The target is a bacterial acyl-coenzyme A thioesterase, THEM4, possibly a single domain of it. Its site combines a short stretch of helix with neighboring strands and loops, and the binder is a 113-residue nanobody. All structures here are generated by modelling, and every effect on binding is predicted from them rather than measured.

Target sequence: MEPEYKGTDSNCFACGTSNQRGLKLKFALIDDHVEARFVPDKDFEGWDNIVHGGIVSTIIDEAMSHAIFRLDGGSVVTAEMTVRFVKPMLVGKPFVVHGKIDGLKGRLIEASASITDQDGNLIAKGTGRFMRVGIDQKLNFS

Starting nanobody: QVQLQESGGGLVQPGGSLRLSCAASGTFFIYSAKGWYRQAPGKERELVASIFKTGRTLYAESVEGRFTISRDNVKNTLYLQMNSLKPEDTAMYYCRDNRTGSWGQGTQVTVSS

Predicted complex (target, then binder):
């Protein structure tokens, strides 16, 4: 059965379906991780057809947050994130991001994510620590 | 759609044990990750344990070493063995099927002297 890829019904820059200027990432839950496939637009470049490192970091952060939302269900804010940039992300090329939960430590949730190109080469990876905000809400999909 | 029914909750003294069961009706039990969640009054529902299609498990740190999630694919049943229970484990416990997003109605666990 094919996985179902969804954005969120929100103005989120990364996955929001209502944000006209956003990345519009669509994530599927695949067993223990989430996945989004995407082709970065030229509007997200930094230098010379290379996606801005901040945008790469946003994609990493969103994959981790989305994994937490889909499996844990709670709302979180990023408390800490470390990103390693291994290779440039090129505008116009296809990439895949995966995100997963690594640990559930009370109000602290640990997660990791990675971005690969279509050949499986690692582009970037990250780890993060997320804090539950105590507000009960559900993401809307569209 | 899968239907889920939890059982096995009750009142138990600290240090005691309970075994929760989640009976699933439908044909998709072995094809999806399942999890146990709990919600205490005035708190958000939290993930306690997951078991994935691959057999990988994930536990909340607060229960690791005390709780064990397992499944019986022949009986379409998910289990949570709860040992060394503490008052802070008091909550309504729910099972969930990750593929359908379906929840059971819950079973109450109360740990009190």
């Amino acid at each position: 059965m094919e996985p179902e890829y969804k954005g969120t019904d929100s103005n989120c820059f990364a996955c929001g379906t209502s944000n006209q200027r956003g990345l519009k990432l669509k994530f599927a839950l695949i067993d223990d991780h989430v996945e989004a496939r995407f082709v970065p637009d030229k509007d997200f470049e930094g230098w010379d057809n290379i996606v801005h490192g901040g945008i790469v970091s946003t994609i990493i952060d969103e994959a981790m947050s989305h994994a937490i939302f889909r499996l844990d269900g709670g709302s979180v804010v990023t408390a800490e994130m470390t990103v390693r940039f291994v290779k440039p992300m090129l505008v116009g090329k296809p990439f895949v991001v995966h995100g997963k939960i690594d640990g559930l430590k009370g109000r602290l949730i640990e997660a990791s994510a990675s971005i690969t190109d279509q050949d499986g080469n690692l582009i970037a990876k990250g780890t993060g620590r997320f804090m539950r905000v105590g507000i009960d809400q559900k993401l809307n999909f569209s | 759609q899968v239907q889920l029914q939890e059982s096995g909750g009750g009142l138990v003294q600290p240090g005691g044990s309970l075994r929760l069961s989640c009976a699933a009706s439908g044909t998709f039990f072995i094809y999806s990750a399942k999890g146990w969640y709990r919600q205490a009054p005035g708190k958000e529902r939290e993930l306690v344990a997951s078991i994935f299609k691959t057999g990988r498990t994930l536990y909340a740190e607060s229960v690791e070493g005390r709780f064990t999630i397992s499944r019986d694919n022949v009986k379409n049943t998910l289990y949570l063995q709860m040992n060394s229970l503490k008052p802070e484990d008091t909550a309504m416990y729910y099972c969930r099927d990750n593929r359908t997003g379906s929840w059971g109605q819950g079973t109450q666990v109360t740990v009190s002297s």

In the nanobody's CDR2, Phe52 rests against target Asp31, Asp32 and Leu71, Lys53 hydrogen-bonds through its backbone to Asp31, Arg56 forms a salt bridge with Asp32, and Leu58 lies against Ile101 and Leu104. From the framework, Tyr37 and Glu61 hydrogen-bond to the target backbone at Leu71 and Leu104 respectively, while Glu44 meets target Ile135 and Leu47 meets Leu104. In CDR3, Arg99 leans on target Met1. This design is the first running best, and each variant is built on the running best of the moment.

As for Arg56 to Tyr with Leu58 to Val, both in CDR2, the binder is predicted to end up binding far worse. Tyrosine has no charge to pair with target Asp32, and valine has less reach toward target Ile101 and Leu104. Either loss could matter, but the variant has no reliable placement on the target from which to read new contacts.

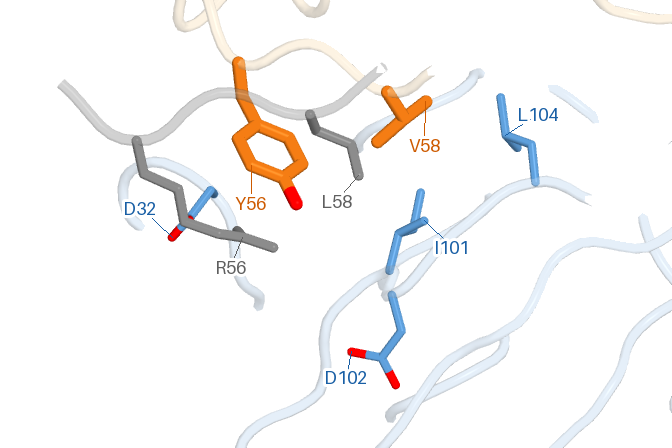
Leu58 to Val and Arg56 to Tyr, with old side chains gray, new ones orange, and target Asp32, Ile101 and Leu104 blue. Here and below, any dashes link polar atoms that lie close in one sampled model; the text follows the consensus of the predictions, so the two can differ.

The predicted affinity conferred by Phe52 to Glu, Thr54 to Ser and Tyr59 to Ser in CDR2, plus Arg99 to Gln in CDR3, trails that of the running best by a wide margin. No dependable complex emerges. Glu52 is a natural suspect, since it replaces a packed ring with a negative charge beside target Asp31 and Asp32, but its effect is not isolated.

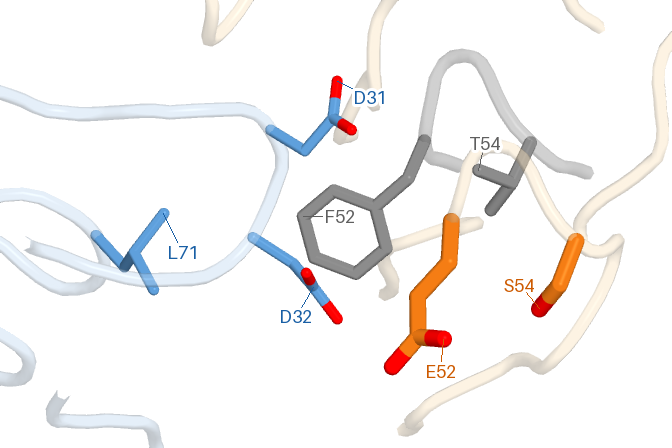
Phe52 to Glu and Thr54 to Ser, with target Asp31, Asp32 and Leu71.

Changing Ala33 to Arg in CDR1 and Phe52 to Tyr makes the nanobody bind far worse in the prediction. Ala33 only grazes target Asp31, and arginine needs much more room. Tyrosine keeps the ring but adds a hydroxyl, which is costly to bury without a partner. These remain inferences, because the bound position is uncertain.

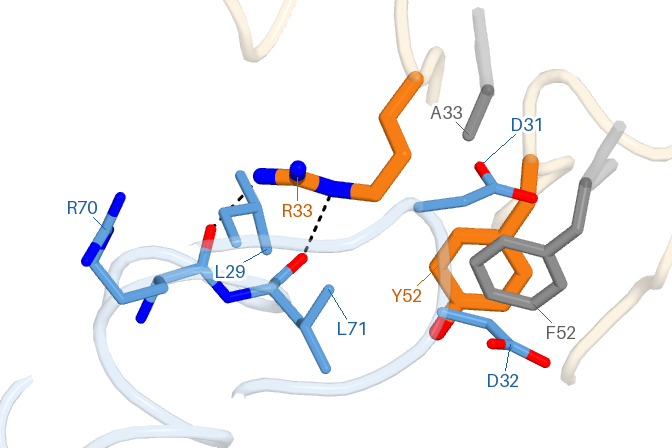
Phe52 to Tyr and Ala33 to Arg, with target Asp31, Asp32 and Leu71.

With Lys53 to Arg and Thr54 to Tyr, the binder is expected to end up binding worse. Arg53 keeps the backbone hydrogen bond and packing against target Asp31, and Tyr54 brushes that aspartate as lightly as threonine does. The larger side chains gain nothing visible, and the contacts do not explain the decline.

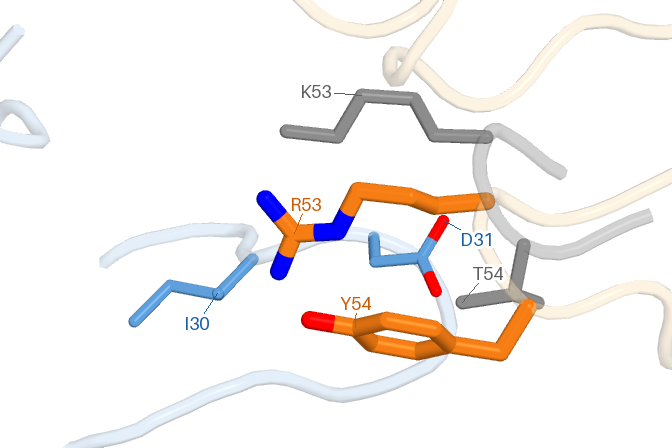
Lys53 to Arg and Thr54 to Tyr, with target Ile30 and Asp31.

The computed affinity conferred by Phe52 to Tyr and Asn98 to Arg falls far below that of the running best. Asn98, in CDR3, sits loosely beside target Leu29 and Leu71, nonpolar neighbors that offer little to a charged group. The variant cannot be placed with confidence. Tyr52 recurs here, though again with a companion that could account for the loss.

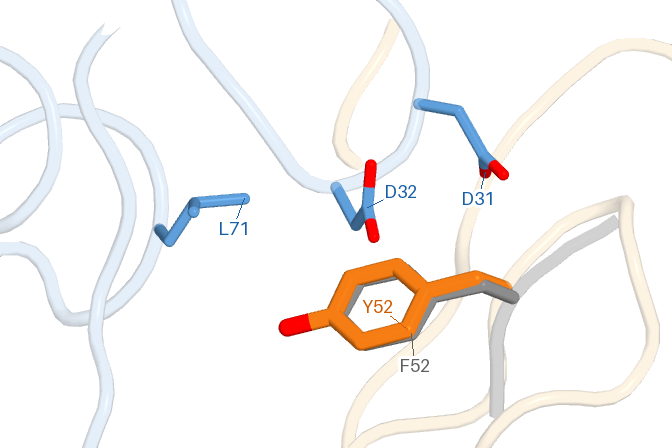
Phe52 to Tyr, with target Asp31, Asp32 and Leu71.

Mutating Thr54 to Ile and Arg56 to Asn makes modelled binding far worse. Isoleucine removes a hydroxyl near target Asp31, and the short, neutral asparagine cannot reproduce the salt bridge to target Asp32. A poorer match to this acidic loop is plausible, although no trustworthy arrangement is available to show it.

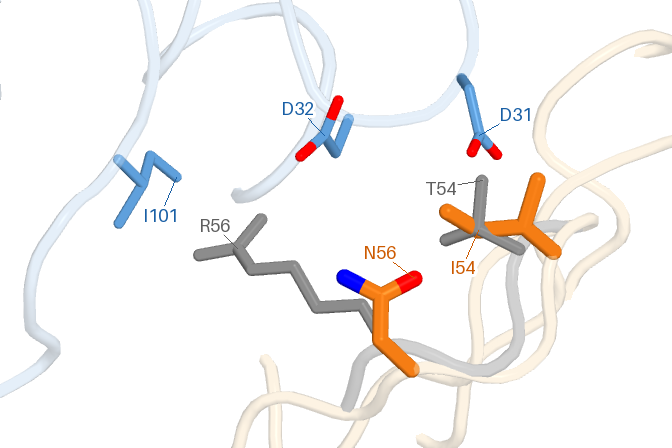
Thr54 to Ile and Arg56 to Asn, overlaid on the earlier design's pose, with target Asp31, Asp32 and Ile101.

As for Thr54 to Ser with Asn98 to Ile, the binder is predicted to end up binding better. Where threonine only skims target Asp31, Ser54 hydrogen-bonds to it through both backbone and side chain. Ile98 settles against target Leu71, pairing one hydrophobic side chain with another. Binder Lys53 loses its packing against Asp31 but keeps its backbone bond. Either mutation may supply the gain, and both carry forward in the new running best.

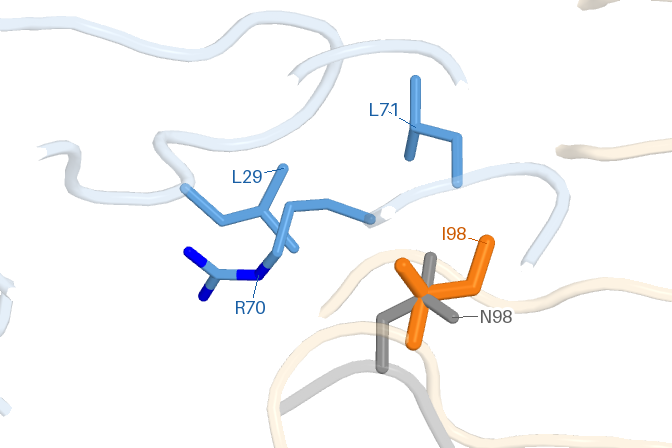
Asn98 to Ile, with target Leu29, Arg70 and Leu71.

The expected affinity conferred by Lys53 to Tyr, Ser54 to Thr, Arg56 to Glu and Leu58 to Tyr lags far behind that of the running best. In the running best, Arg56 pairs with target Asp32 and bonds to the backbone of Ile101, despite the nearby positive charge of target Lys100. The variant's placement is unresolved, but removing positive charges and adding a negative one probably suits the aspartates poorly.

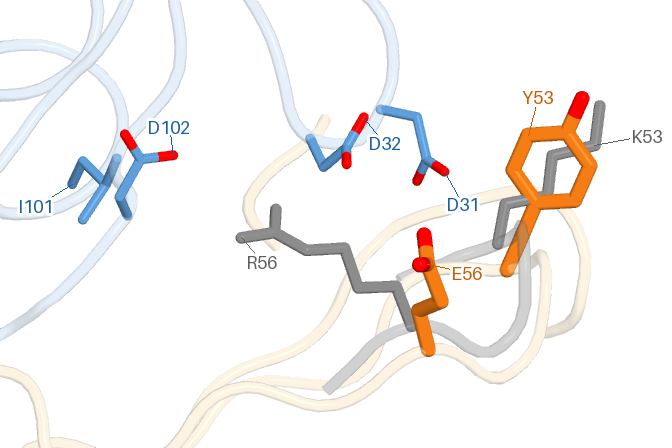
Lys53 to Tyr and Arg56 to Glu, overlaid on the earlier design's pose, with target Asp31, Asp32 and Ile101.

Together, Lys53 to Leu, Ser54 to Leu, Arg56 to Ser and Ile98 to Val make predicted binding far worse. They remove the hydroxyl that serves target Asp31 and the charge that serves Asp32, and shorten the side chain facing Leu71. With no convincing complex to inspect, the loss cannot be divided among them.

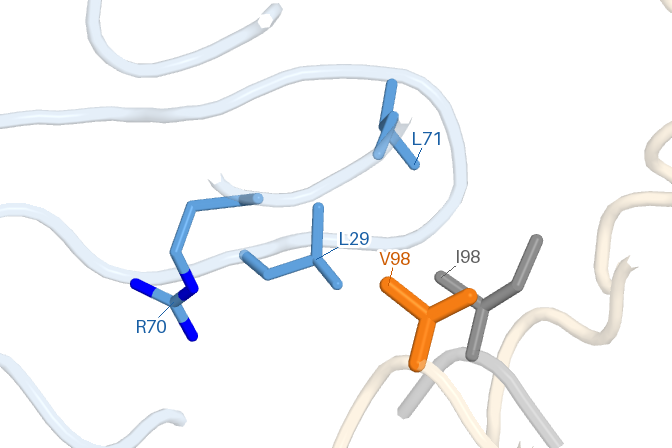
Ile98 to Val, with target Leu29, Arg70 and Leu71.

With Ala33 to Asn and Ile98 to Val, the binder is computed to end up binding worse. Asn33 now lies against target Asp31 and hydrogen-bonds to its backbone, while Val98 still meets target Leu71. The contacts alone would not suggest a decline. Valine may cover the leucine less fully, or burying the asparagine may cost more than its bond returns.

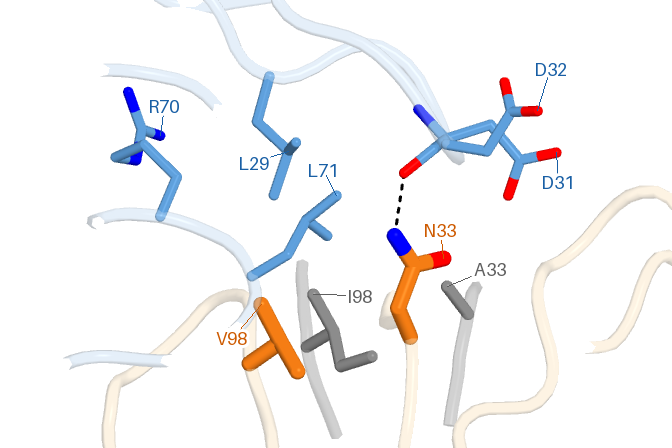
Ile98 to Val and Ala33 to Asn, with target Leu29, Asp31 and Leu71.

The predicted affinity conferred by Phe28 to Asn, Ile30 to Ala and Lys34 to Met in CDR1, plus Arg99 to Asn, exceeds that of the running best. These CDR1 positions have no lasting contact with the target before or after, and position 99 trades packing against target Met1 for a faint touch on Leu29. Elsewhere, binder Tyr37 gains packing against target Asp72, and Arg96 in CDR3 gains a hydrogen bond to the backbone of target Arg70. The benefit may therefore be indirect, through how the loops sit. All four mutations carry forward.

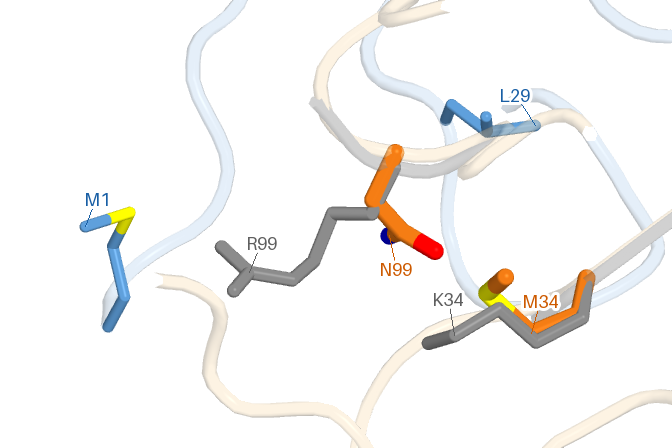
Arg99 to Asn and Lys34 to Met, with target Met1 and Leu29.

Changing Phe52 to Pro and Ser54 to Ile makes the nanobody bind far worse in the model. Pro52 touches target Asp32 but no longer Asp31 or Leu71, and Ile54 retains only the backbone bond to Asp31. The effect spreads: binder Arg56 loses its bonds to target Asp32 and Ile101, and Tyr37 leaves target Asp72. New contacts from binder Ala33 and Asn99 to the acidic loop apparently do not compensate.

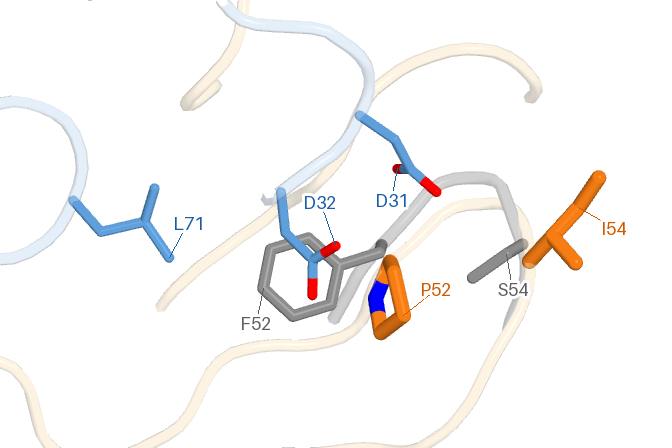
Phe52 to Pro and Ser54 to Ile, with target Asp31, Asp32 and Leu71.

As for Ser54 to Leu with Arg56 to Phe, the binder is expected to end up binding far worse. Neither new side chain can donate a hydrogen bond or offer a charge to target Asp31 and Asp32. The bound geometry is uncertain, but covering carboxylates with nonpolar groups is generally unfavorable.

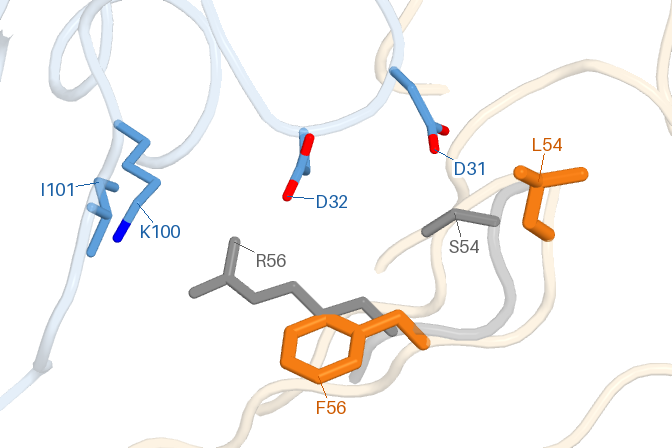
Arg56 to Phe and Ser54 to Leu, overlaid on the earlier design's pose, with target Asp31, Asp32, Lys100 and Ile101.

The modelled affinity conferred by Phe52 to Ile and Ser54 to Gly falls far short of the running best's. Isoleucine is hydrophobic but lacks the flat face that spans target Asp31, Asp32 and Leu71. Glycine removes the serine hydroxyl and may loosen CDR2. Either could explain why no well-defined complex results.

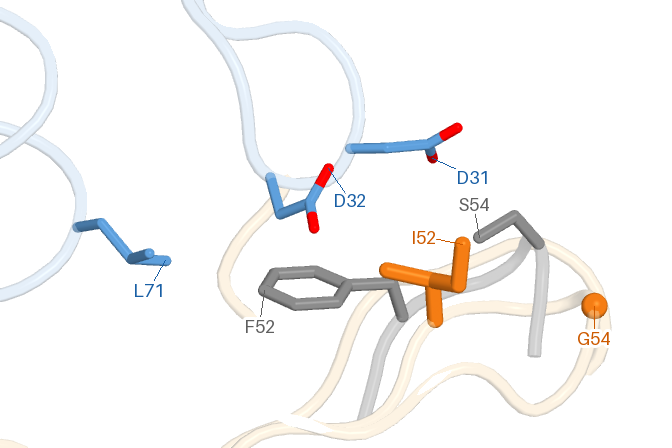
Phe52 to Ile and Ser54 to Gly, with target Asp31, Asp32 and Leu71.

Combining Ala33 to Gly, Lys53 to Arg, Arg56 to Pro and Arg96 to Lys makes computed binding far worse. Gly33 loses a light touch on target Asp31, while Arg53 keeps its backbone bond there. Pro56 merely rests against target Asp32, without the salt bridge or the bond to Ile101. Arg96 hydrogen-bonds to the target backbone at Arg70 and Leu71, whereas Lys96 scarcely reaches Arg70. Those bonds seem to need arginine's broad guanidinium group, since charge alone does not preserve them here.

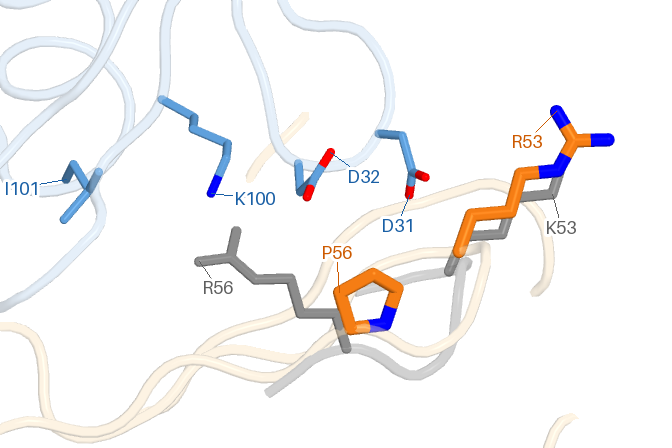
Arg56 to Pro and Lys53 to Arg, with target Asp31, Asp32, Lys100 and Ile101.

With Phe52 to Val and Ser54 to Asn, the binder is predicted to end up binding far worse. Val52 reaches only target Asp32, and Asn54 makes no persistent contact. Binder Lys53 also loses its bond to target Asp31, and Arg56 its bond to Ile101. As in the Pro52 variant, changing positions 52 and 54 disturbs their neighbors, suggesting that CDR2 engages as a unit.

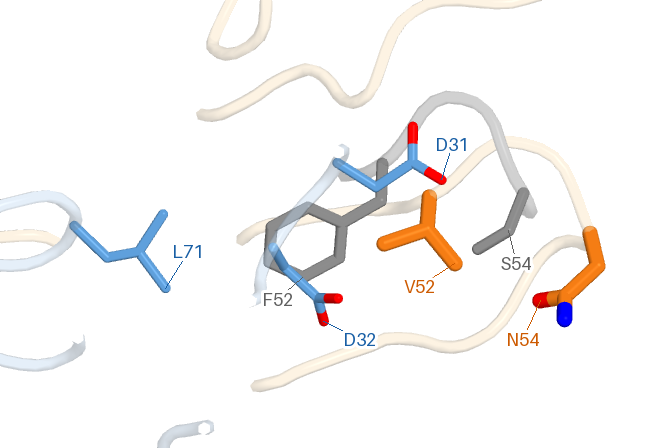
Phe52 to Val and Ser54 to Asn, with target Asp31, Asp32 and Leu71.

The computed affinity conferred by Tyr31 to Glu in the binder's CDR1 and Asn99 to Arg exceeds that of the running best. Binder position 31 has no stable target contact in either form, and the restored Arg99 only grazes target Met1. Tyr37 even loses its packing against target Asp72, and Ser54 its side-chain bond to target Asp31. The contacts do not explain the gain. Both mutations carry forward.

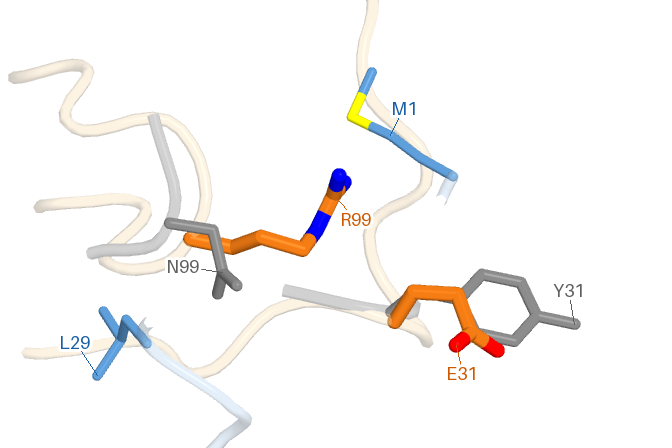
Asn99 to Arg and Tyr31 to Glu, with target Met1 and Leu29.

This variant is the overall best, with a confidently modelled interface and far better predicted binding than the start. Its net mutations are Phe28 to Asn, Ile30 to Ala, Tyr31 to Glu, Lys34 to Met, Thr54 to Ser and Asn98 to Ile.

Final nanobody: QVQLQESGGGLVQPGGSLRLSCAASGTNFAESAMGWYRQAPGKERELVASIFKSGRTLYAESVEGRFTISRDNVKNTLYLQMNSLKPEDTAMYYCRDIRTGSWGQGTQVTVSS

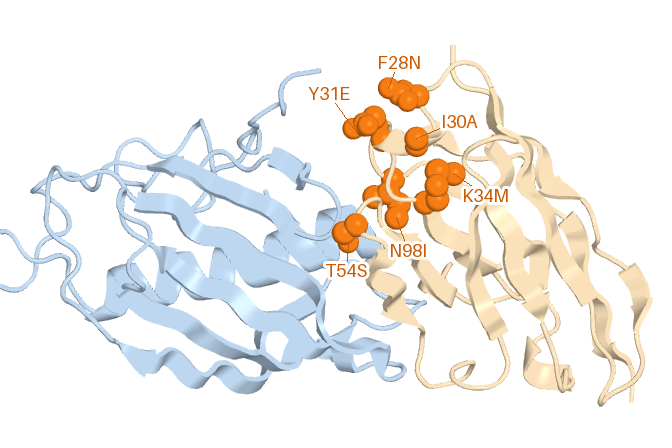
The whole final complex, with the target pale blue, the binder pale orange, and side chains that differ from the start as orange spheres.

The predictions favor a binder whose CDR2 fits the target's acidic loop: phenylalanine at 52 across target Asp31, Asp32 and Leu71, the backbones of Lys53 and a small, polar Ser54 bonded to Asp31, and arginine at 56 paired with Asp32. At the target helix, they favor hydrophobic isoleucine at 98 against Leu71, with binder Arg96 and Tyr37 bonding to the backbone. Along the target strand, they retain binder Leu47 and Leu58 as nonpolar partners for Leu104, and the backbone bond from Glu61. Changes in CDR1 away from the interface accompany predicted gains, while position 99 shows no consistent preference.

The predictions disfavor variants that replace Phe52 or Arg56, put a bulky residue at 54, or bring negative charge toward the target's aspartates. Because every variant combines mutations, these preferences describe residues working together more securely than any one residue alone.